# Side-chain swaps in a minibinder against a DUF493 family protein

The site on this DUF493 family protein, from an unclassified Halobacteriovorax, mixes hydrophobic side chains with charged and polar groups across a helix, several strands and their loops. A binder has to cover the greasy parts without stripping water from polar groups that then find no partner. The starting design is a helical minibinder of 83 residues. All structures and outcomes here are computed predictions, with no measurements behind them.

Target sequence: MVTELEEFKALLDDQYTWPAPYLFKFIVPKEELKTLETLVEGNQITEKPSKHGKYIAVSFTAVCNSSDIVLDMYKKVSTIPGILSL

Starting binder sequence: NKKEEKLMDFKKKIIAERFVEQLKEKPEFKSLSKEELKDFLKDGFKDFVEAVEVLLDDDEENVTKVINILKELLKKLFKKRFN

Modelled complex:
């Protein structure tokens, strides 16, 4: 996964001029919502349940000073079982 | 623009790969026969589609692209695991 992180960083640096607002969007099984909320505490989140309520999508925008800050967020939340990140 | 498309294509690939990585860690993947695993995956696939639909705001084109990437990855995973 190190190569994928390097590719992701390069794509982020190609698209963004930092500092920039970045939209984070994650989805978790509903039972993991509290865990995700704790990890992203301090952000103005929006929550949207899936069609049958099994999952909750969580979105927030944060001003990031670099692509490394963006990658740190993805790494931080990656430990949550069943999480998908956009 | 091409940069946005490349980043979005990368993200769609990662979403599909995450499902495969999670599957590989399940006891069922390690223990079930090919046919048993296919049956096991029917519910997991439905759940994945439900999650991806809300994650991508019901954008049918992007959802379809993620599903197609996943199907390709699953074909490769099954060939490696069982063939």
């Amino acid at each position: 996964m190190v190569t994928e992180l390097e590719e992701f960083k390069a794509l982020l640096d190609d698209q963004y001029t930092w500092p920039a607002p970045y939209l984070f969007k994650f989805i978790v099984p509903k039972e993991e919502l509290k865990t995700l909320e704790t990890l992203v505490e301090g952000n103005q989140i929006t929550e949207k349940p899936s069609k049958h309520g099994k999952y909750i999508a969580v979105s927030f925008t944060a001003v990031c000073n670099s692509s490394d800050i963006v990658l740190d967020m993805y790494k931080k939340v990656s430990t949550i079982p069943g999480i998908l990140s956009l | 623009n091409k940069k946005e498309e490349k980043l979005m294509d990368f993200k769609k690939k990662i979403i599909a790969e995450r499902f495969v990585e999670q599957l590989k860690e399940k006891p069922e993947f390690k223990s079930l026969s090919k046919e048993e695993l296919k049956d096991f995956l029917k519910d997991g696939f439905k759940d994945f589609v439900e999650a991806v639909e809300v994650l991508l705001d019901d954008d049918e084109e992007n959802v379809t692209k993620v599903i197609n990437i996943l199907k390709e990855l699953l074909k490769k995973l099954f060939k490696k695991r069982f063939n």

Each step makes one or two swaps in the template, the best binder so far.

## The two contact helices

Step 1 puts methionine in place of Lys6 and glutamate in place of Phe10, in the binder's first helix. Lys6 only grazes target Leu11, while Phe10 lies against target Glu4, Glu7, Phe8 and Leu11. In the prediction, this mutant looks like a large setback, and no reliable pose emerges. A likely cause is the exchange of an aromatic ring for a negative charge beside two target glutamates, although the swaps are not separated.

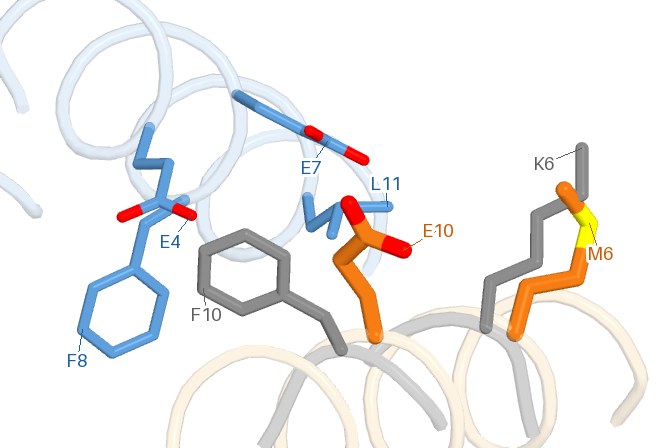
Glutamate in place of Phe10 and methionine in place of Lys6, overlaid on the template's pose, with old side chains gray, new ones orange and target Glu4, Glu7, Phe8 and Leu11 blue. These views use one predicted model apiece and draw its polar contacts as dashes; the text goes by what most predictions agree on, which may be fewer bonds.

Step 2 puts leucine in place of Met8, which touches target Leu86, and tyrosine in place of Glu50. From the second helix, Glu50 hydrogen-bonds to target Ser50 and the backbone of His52 and Gly53. The variant is predicted to bind worse. Tyr50 rests on target Ser50 and Lys51 without those bonds, and Leu8 makes no lasting contact. The carboxylate probably suits this loop better than a ring does, though either swap may contribute.

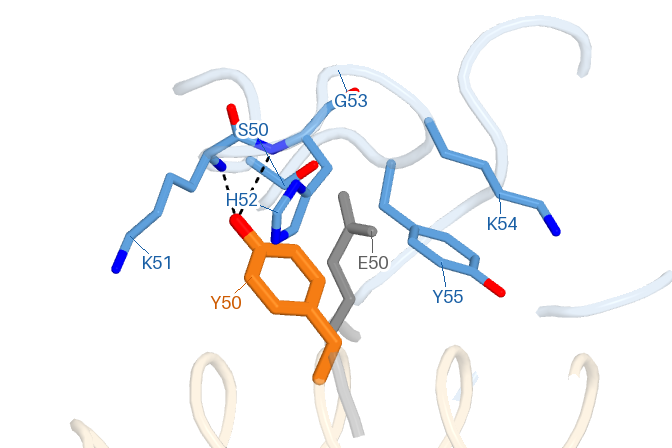
Tyrosine in place of Glu50, with target residues Ser50 through Tyr55.

Step 3 puts tryptophan in place of Leu7 and valine in place of Leu55. Leu7 meets Phe8, Leu11 and Leu12 on the target helix. Leu55, in the binder's second helix, contacts target Lys25, Phe26, Ile27, Leu84 and Leu86. The computed outcome is a greatly destabilized complex, with no dependable pose. Both replacements are hydrophobic, which suggests a problem of shape at one or both positions.

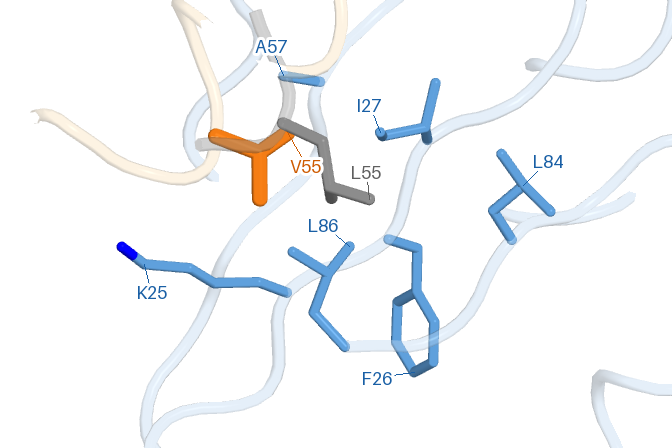
Valine in place of Leu55, with target Lys25, Phe26, Ile27, Ala57, Leu84 and Leu86.

Step 4 puts leucine in place of Glu4 in the first helix and glutamine in place of Phe48 in the second. The old residues touch target Gln15 and Leu84, respectively. Against the template, predicted binding is judged equivalent. Leu4 stays on target Gln15 and adds a backbone hydrogen bond to it. Gln48 loses contact, but binder Phe19 now reaches target Leu84 and may compensate.

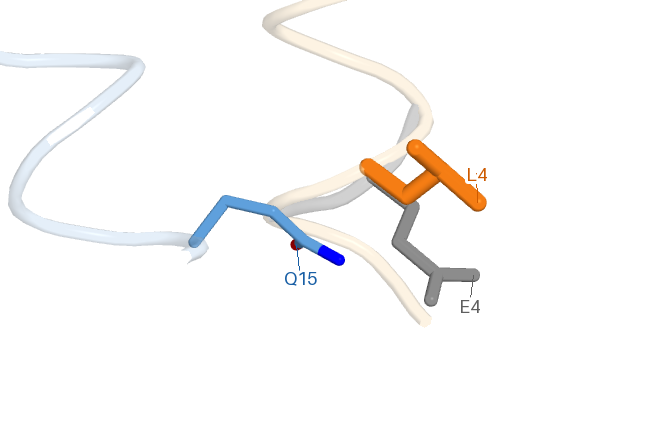
Leucine in place of binder Glu4, beside target Gln15.

Step 5 puts glutamate in place of Leu7, the residue facing target Phe8, Leu11 and Leu12. Relative to the template, the expected affinity is sharply lowered. The binder cannot be placed with confidence, plausibly because a carboxylate would have to shed its water against three nonpolar side chains that offer no hydrogen bonds.

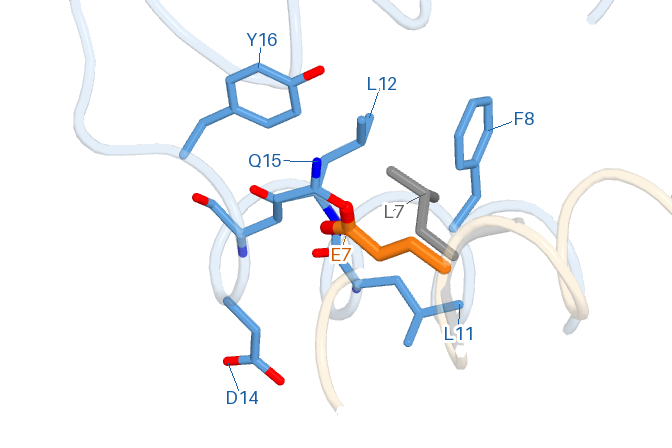
Glutamate in place of Leu7, overlaid on the template's pose near target Phe8, Leu11, Leu12 and Gln15.

Step 6 puts alanine in place of Gln22, a first-helix residue that hydrogen-bonds to the backbone of target Ile83. As modelled, the mutant looks like a wash. Ala22 has no regular partner, so the lost bond seems to add little, perhaps because water can replace it.

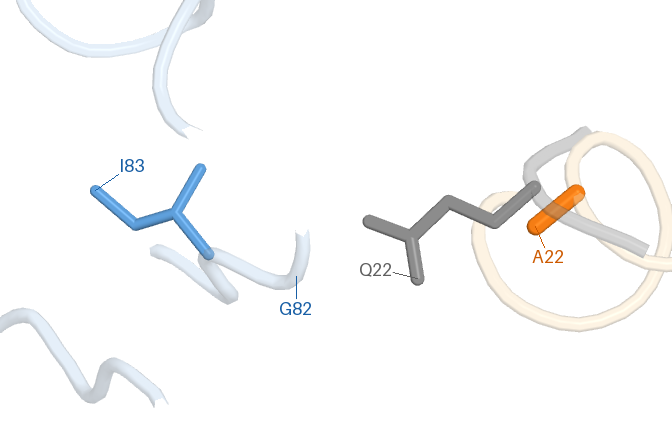
Alanine in place of Gln22, with target Gly82 and Ile83.

## The second helix and the target's strands

Step 7 puts proline in place of Val52, which has only marginal contact with target Leu84. The variant is predicted to bind far worse. The pose shifts, leaving Pro52 just brushing target Lys25, and binder Lys3, Leu7 and Met8 each lose an interaction. Proline lacks the amide hydrogen that a helix uses for bonding, so a distorted second helix could explain these distant effects.

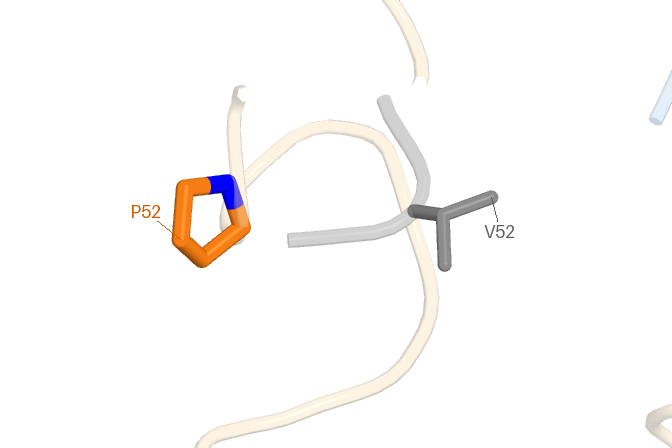
Proline in place of Val52, with the template overlaid on the variant's pose and no target residue near enough to draw.

Step 8 puts threonine in place of Val54, which sits among target Ile27, Lys48, Ser50 and Ala57. The computed outcome is a more stable complex, and this variant replaces the starting design as the template. Thr54 keeps all those neighbours except Ala57, and binder Asp57 gains a salt bridge to target Lys48. Threonine has nearly valine's shape but carries a hydroxyl, which probably suits this partly polar spot.

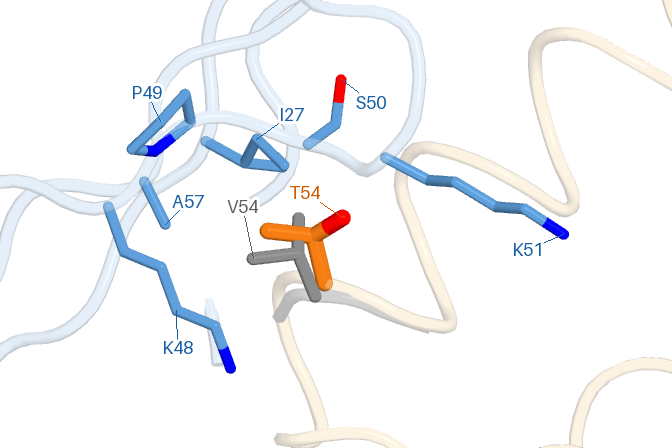
Threonine in place of Val54, with target Ile27, Lys48, Ser50 and Ala57.

Step 9 puts methionine in place of Leu56, which leans on target Leu86. Compared with the new template, modelled binding is judged about equal. Met56 hardly reaches that leucine, suggesting that close packing here is dispensable.

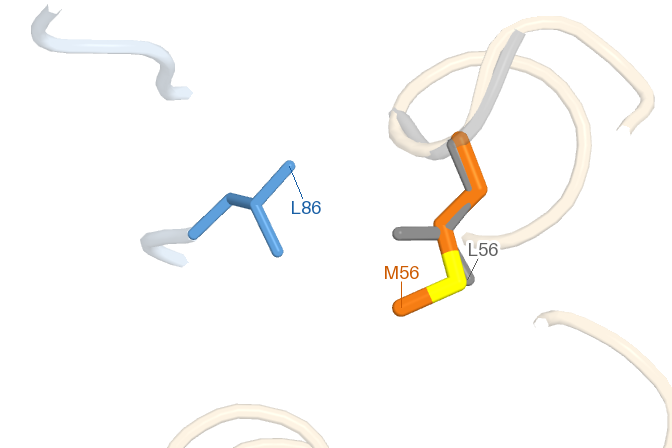
Methionine in place of Leu56, beside target Leu86.

## The target's helix, sheet and C-terminus

Step 10 puts valine in place of Leu7, opposite target Phe8, Leu11 and Leu12. Predicted affinity is neither clearly raised nor lowered. Val7 contacts target Leu11 and Gln15, so a smaller nonpolar side chain apparently covers enough of the helix, without the cost of glutamate's charge.

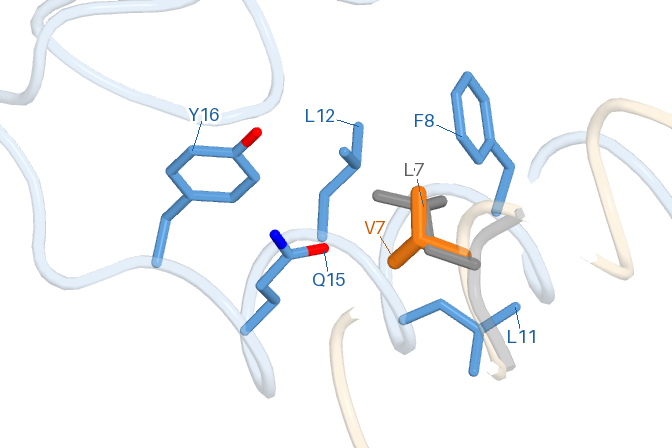
Valine in place of Leu7, with target Phe8, Leu11, Leu12, Gln15 and Tyr16.

Step 11 puts histidine in place of Ala51 and tryptophan in place of Asp58. Ala51 faces target Ile27 and Tyr55 from the second helix, while Asp58, in the following loop, skims target Lys48. The modelled mutant looks like a major setback. His51 retains alanine's partners and adds target Leu84, Trp58 finds no stable contact, and binder Met8 and Lys11 lose interactions. A poorly fitting ring or the loss of an acid near the target lysine could be responsible, but the contacts do not settle which.

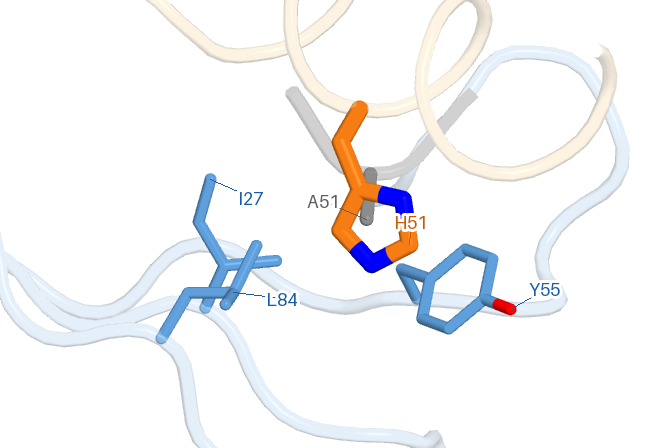
Histidine in place of Ala51, with target Ile27, Tyr55 and Leu84.

Step 12 puts tyrosine in place of Phe10, whose ring covers target Glu4, Glu7, Phe8 and Leu11. The variant is expected to bind about equally well. Tyr10 keeps these contacts and hydrogen-bonds to the backbone of target Glu4, while binder Lys11 loses its bond to target Leu86. The shared ring probably does most of the work.

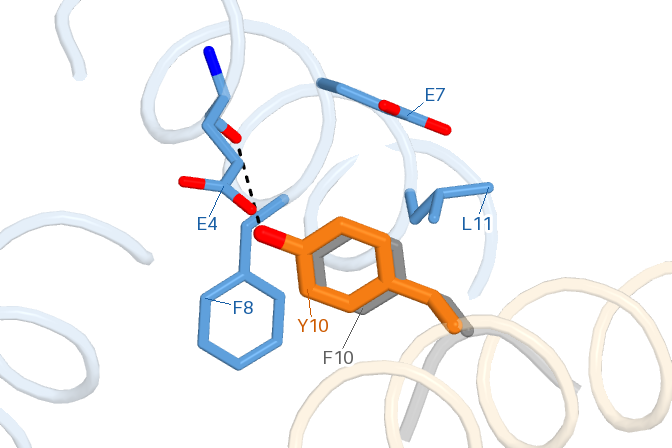
Tyrosine in place of Phe10, with target Glu4, Glu7, Phe8 and Leu11.

Step 13 puts alanine in place of Lys13 and valine in place of Leu55. Lys13 lightly touches target Glu4 and Glu7 from the first helix, and Leu55 spans target Lys25, Phe26, Ile27, Leu84 and Leu86. The predicted outcome is a less stable complex. Val55 preserves a backbone hydrogen bond to target Lys25 but reaches only that residue and Ile27. Its shorter reach is a likely cause, though removing a positive charge near the target's glutamates may also matter.

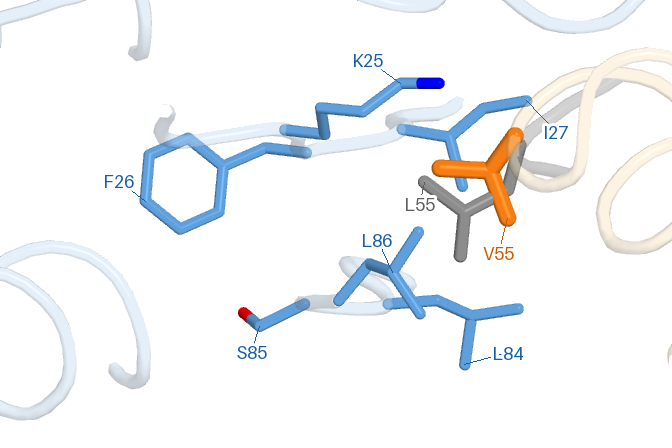
Valine in place of Leu55, with target Lys25 through Ile27 and Leu84 through Leu86.

Step 14 puts isoleucine in place of Glu17, a first-helix acid close to the like charge of target Glu4. Computed binding is judged equivalent to the template's. Ile17 removes the repulsion but scarcely meets the target, and water may already have screened the two charges.

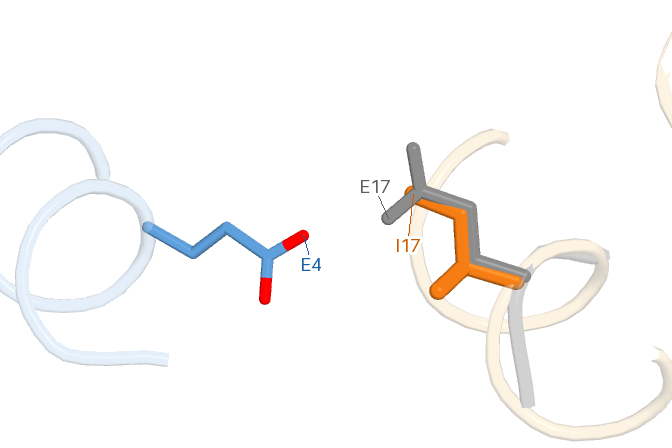
Isoleucine in place of Glu17, near target Glu4.

Step 15 puts tryptophan in place of Thr54, which contacts target Ile27, Lys48 and Ser50. Relative to the template, modelled affinity is greatly lowered. Trp54 lies across target Lys25, Ile27, Ala57, Val58 and Ser59, while binder Met8, Lys11 and Ile15 lose interactions with the target's C-terminus. The indole is probably too bulky for the space that threonine and valine occupy, despite touching more of the sheet.

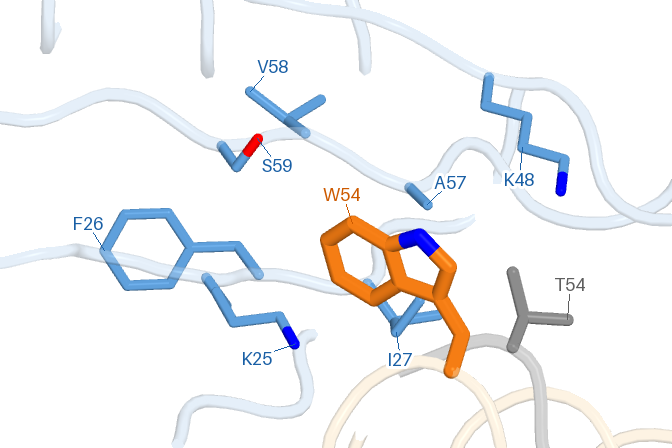
Tryptophan in place of Thr54, with target Lys25, Ile27, Lys48 and Ala57 through Ser59.

Step 16 puts arginine in place of Ala51, next to target Ile27 and Tyr55, and valine in place of Ile67, a third-helix residue with no persistent target contact. In the prediction, this mutant looks like an improvement, and both swaps enter the template. Arg51 lies along target Ile27, Tyr55 and Leu84 and hydrogen-bonds to Tyr55 and the Gly82 backbone. Its flexible stem may cover nonpolar surface while its tip makes bonds that histidine did not, although a contribution from Val67 cannot be excluded.

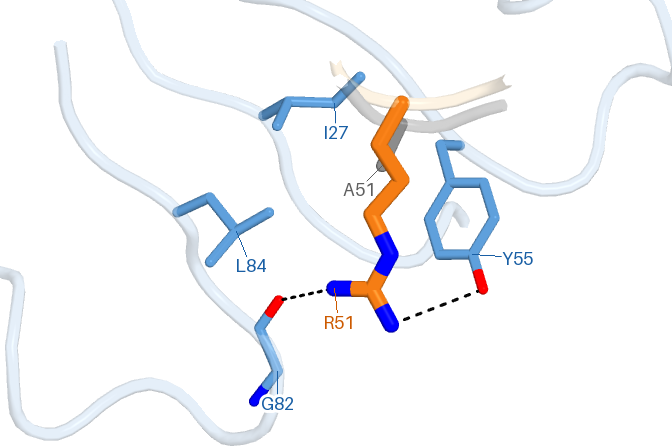
Arginine in place of Ala51, with target Ile27, Tyr55, Gly82 and Leu84.

Step 17 puts tyrosine in place of Ile15 and alanine in place of Leu55. In this template, Ile15 meets target Ser85 and Leu86 from the first helix, and Leu55 meets target Lys25, Phe26, Ile27 and Leu86. The variant is predicted to bind far worse. Tyr15 extends to target Ile27 and Leu84, but Ala55 touches only target Leu86 and loses the backbone bond to Lys25. Lost packing at position 55 would fit both Val55 variants, though crowding by Tyr15 is also possible.

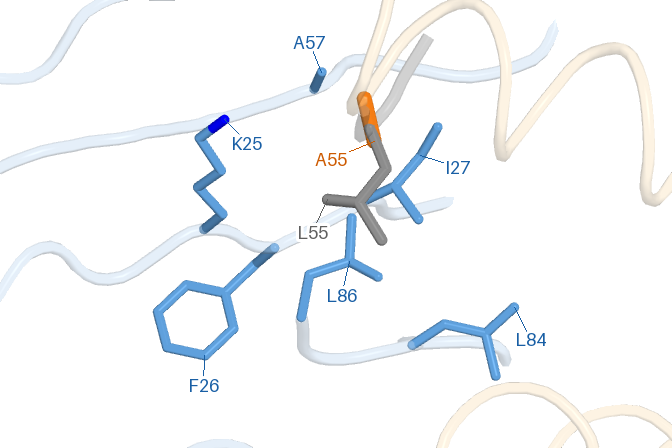
Alanine in place of Leu55, with target Lys25, Phe26, Ile27, Ala57, Leu84 and Leu86.

## The interface as a whole

The best design comes from step 16 and is predicted to bind better than the start, with a confidently modelled interface. It carries arginine in place of Ala51, threonine in place of Val54 and valine in place of Ile67.

Final binder sequence: NKKEEKLMDFKKKIIAERFVEQLKEKPEFKSLSKEELKDFLKDGFKDFVERVETLLDDDEENVTKVVNILKELLKKLFKKRFN

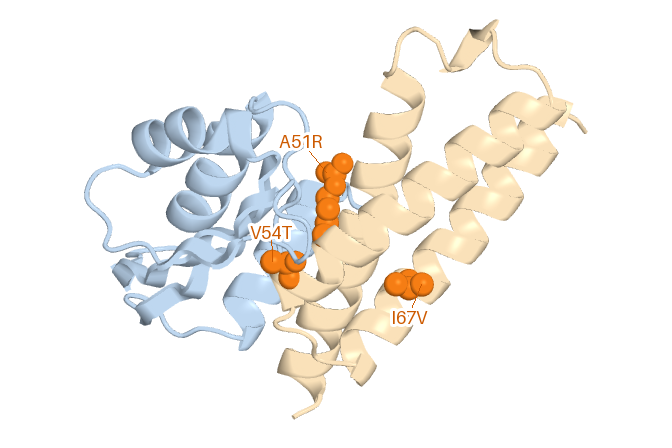
The final complex, with the target pale blue, the binder pale orange and side chains that differ from the start as orange spheres.

Against the target helix, the predictions favor an aliphatic residue, leucine or valine, at binder position 7 and an aromatic ring, phenylalanine or tyrosine, at position 10. Against the sheet, they favor a small, partly polar threonine at 54. Paired swaps also point, less directly, to leucine at 55, a long hydrogen-bonding arginine at 51 and glutamate at 50 for the target loop. Binder Asp47 and Asp57 form modelled salt bridges with target lysines, but neither is tested by a swap.

The predictions argue against acids at binder positions 7 and 10, a bulky ring at 54, a shortened side chain at 55 and proline within the second helix. The swaps tried at positions 4, 17, 22, 48 and 56 make little difference. Overall, they favor intact helices that present well-sized hydrophobic side chains to the target's nonpolar patches, with polar groups where the target offers partners.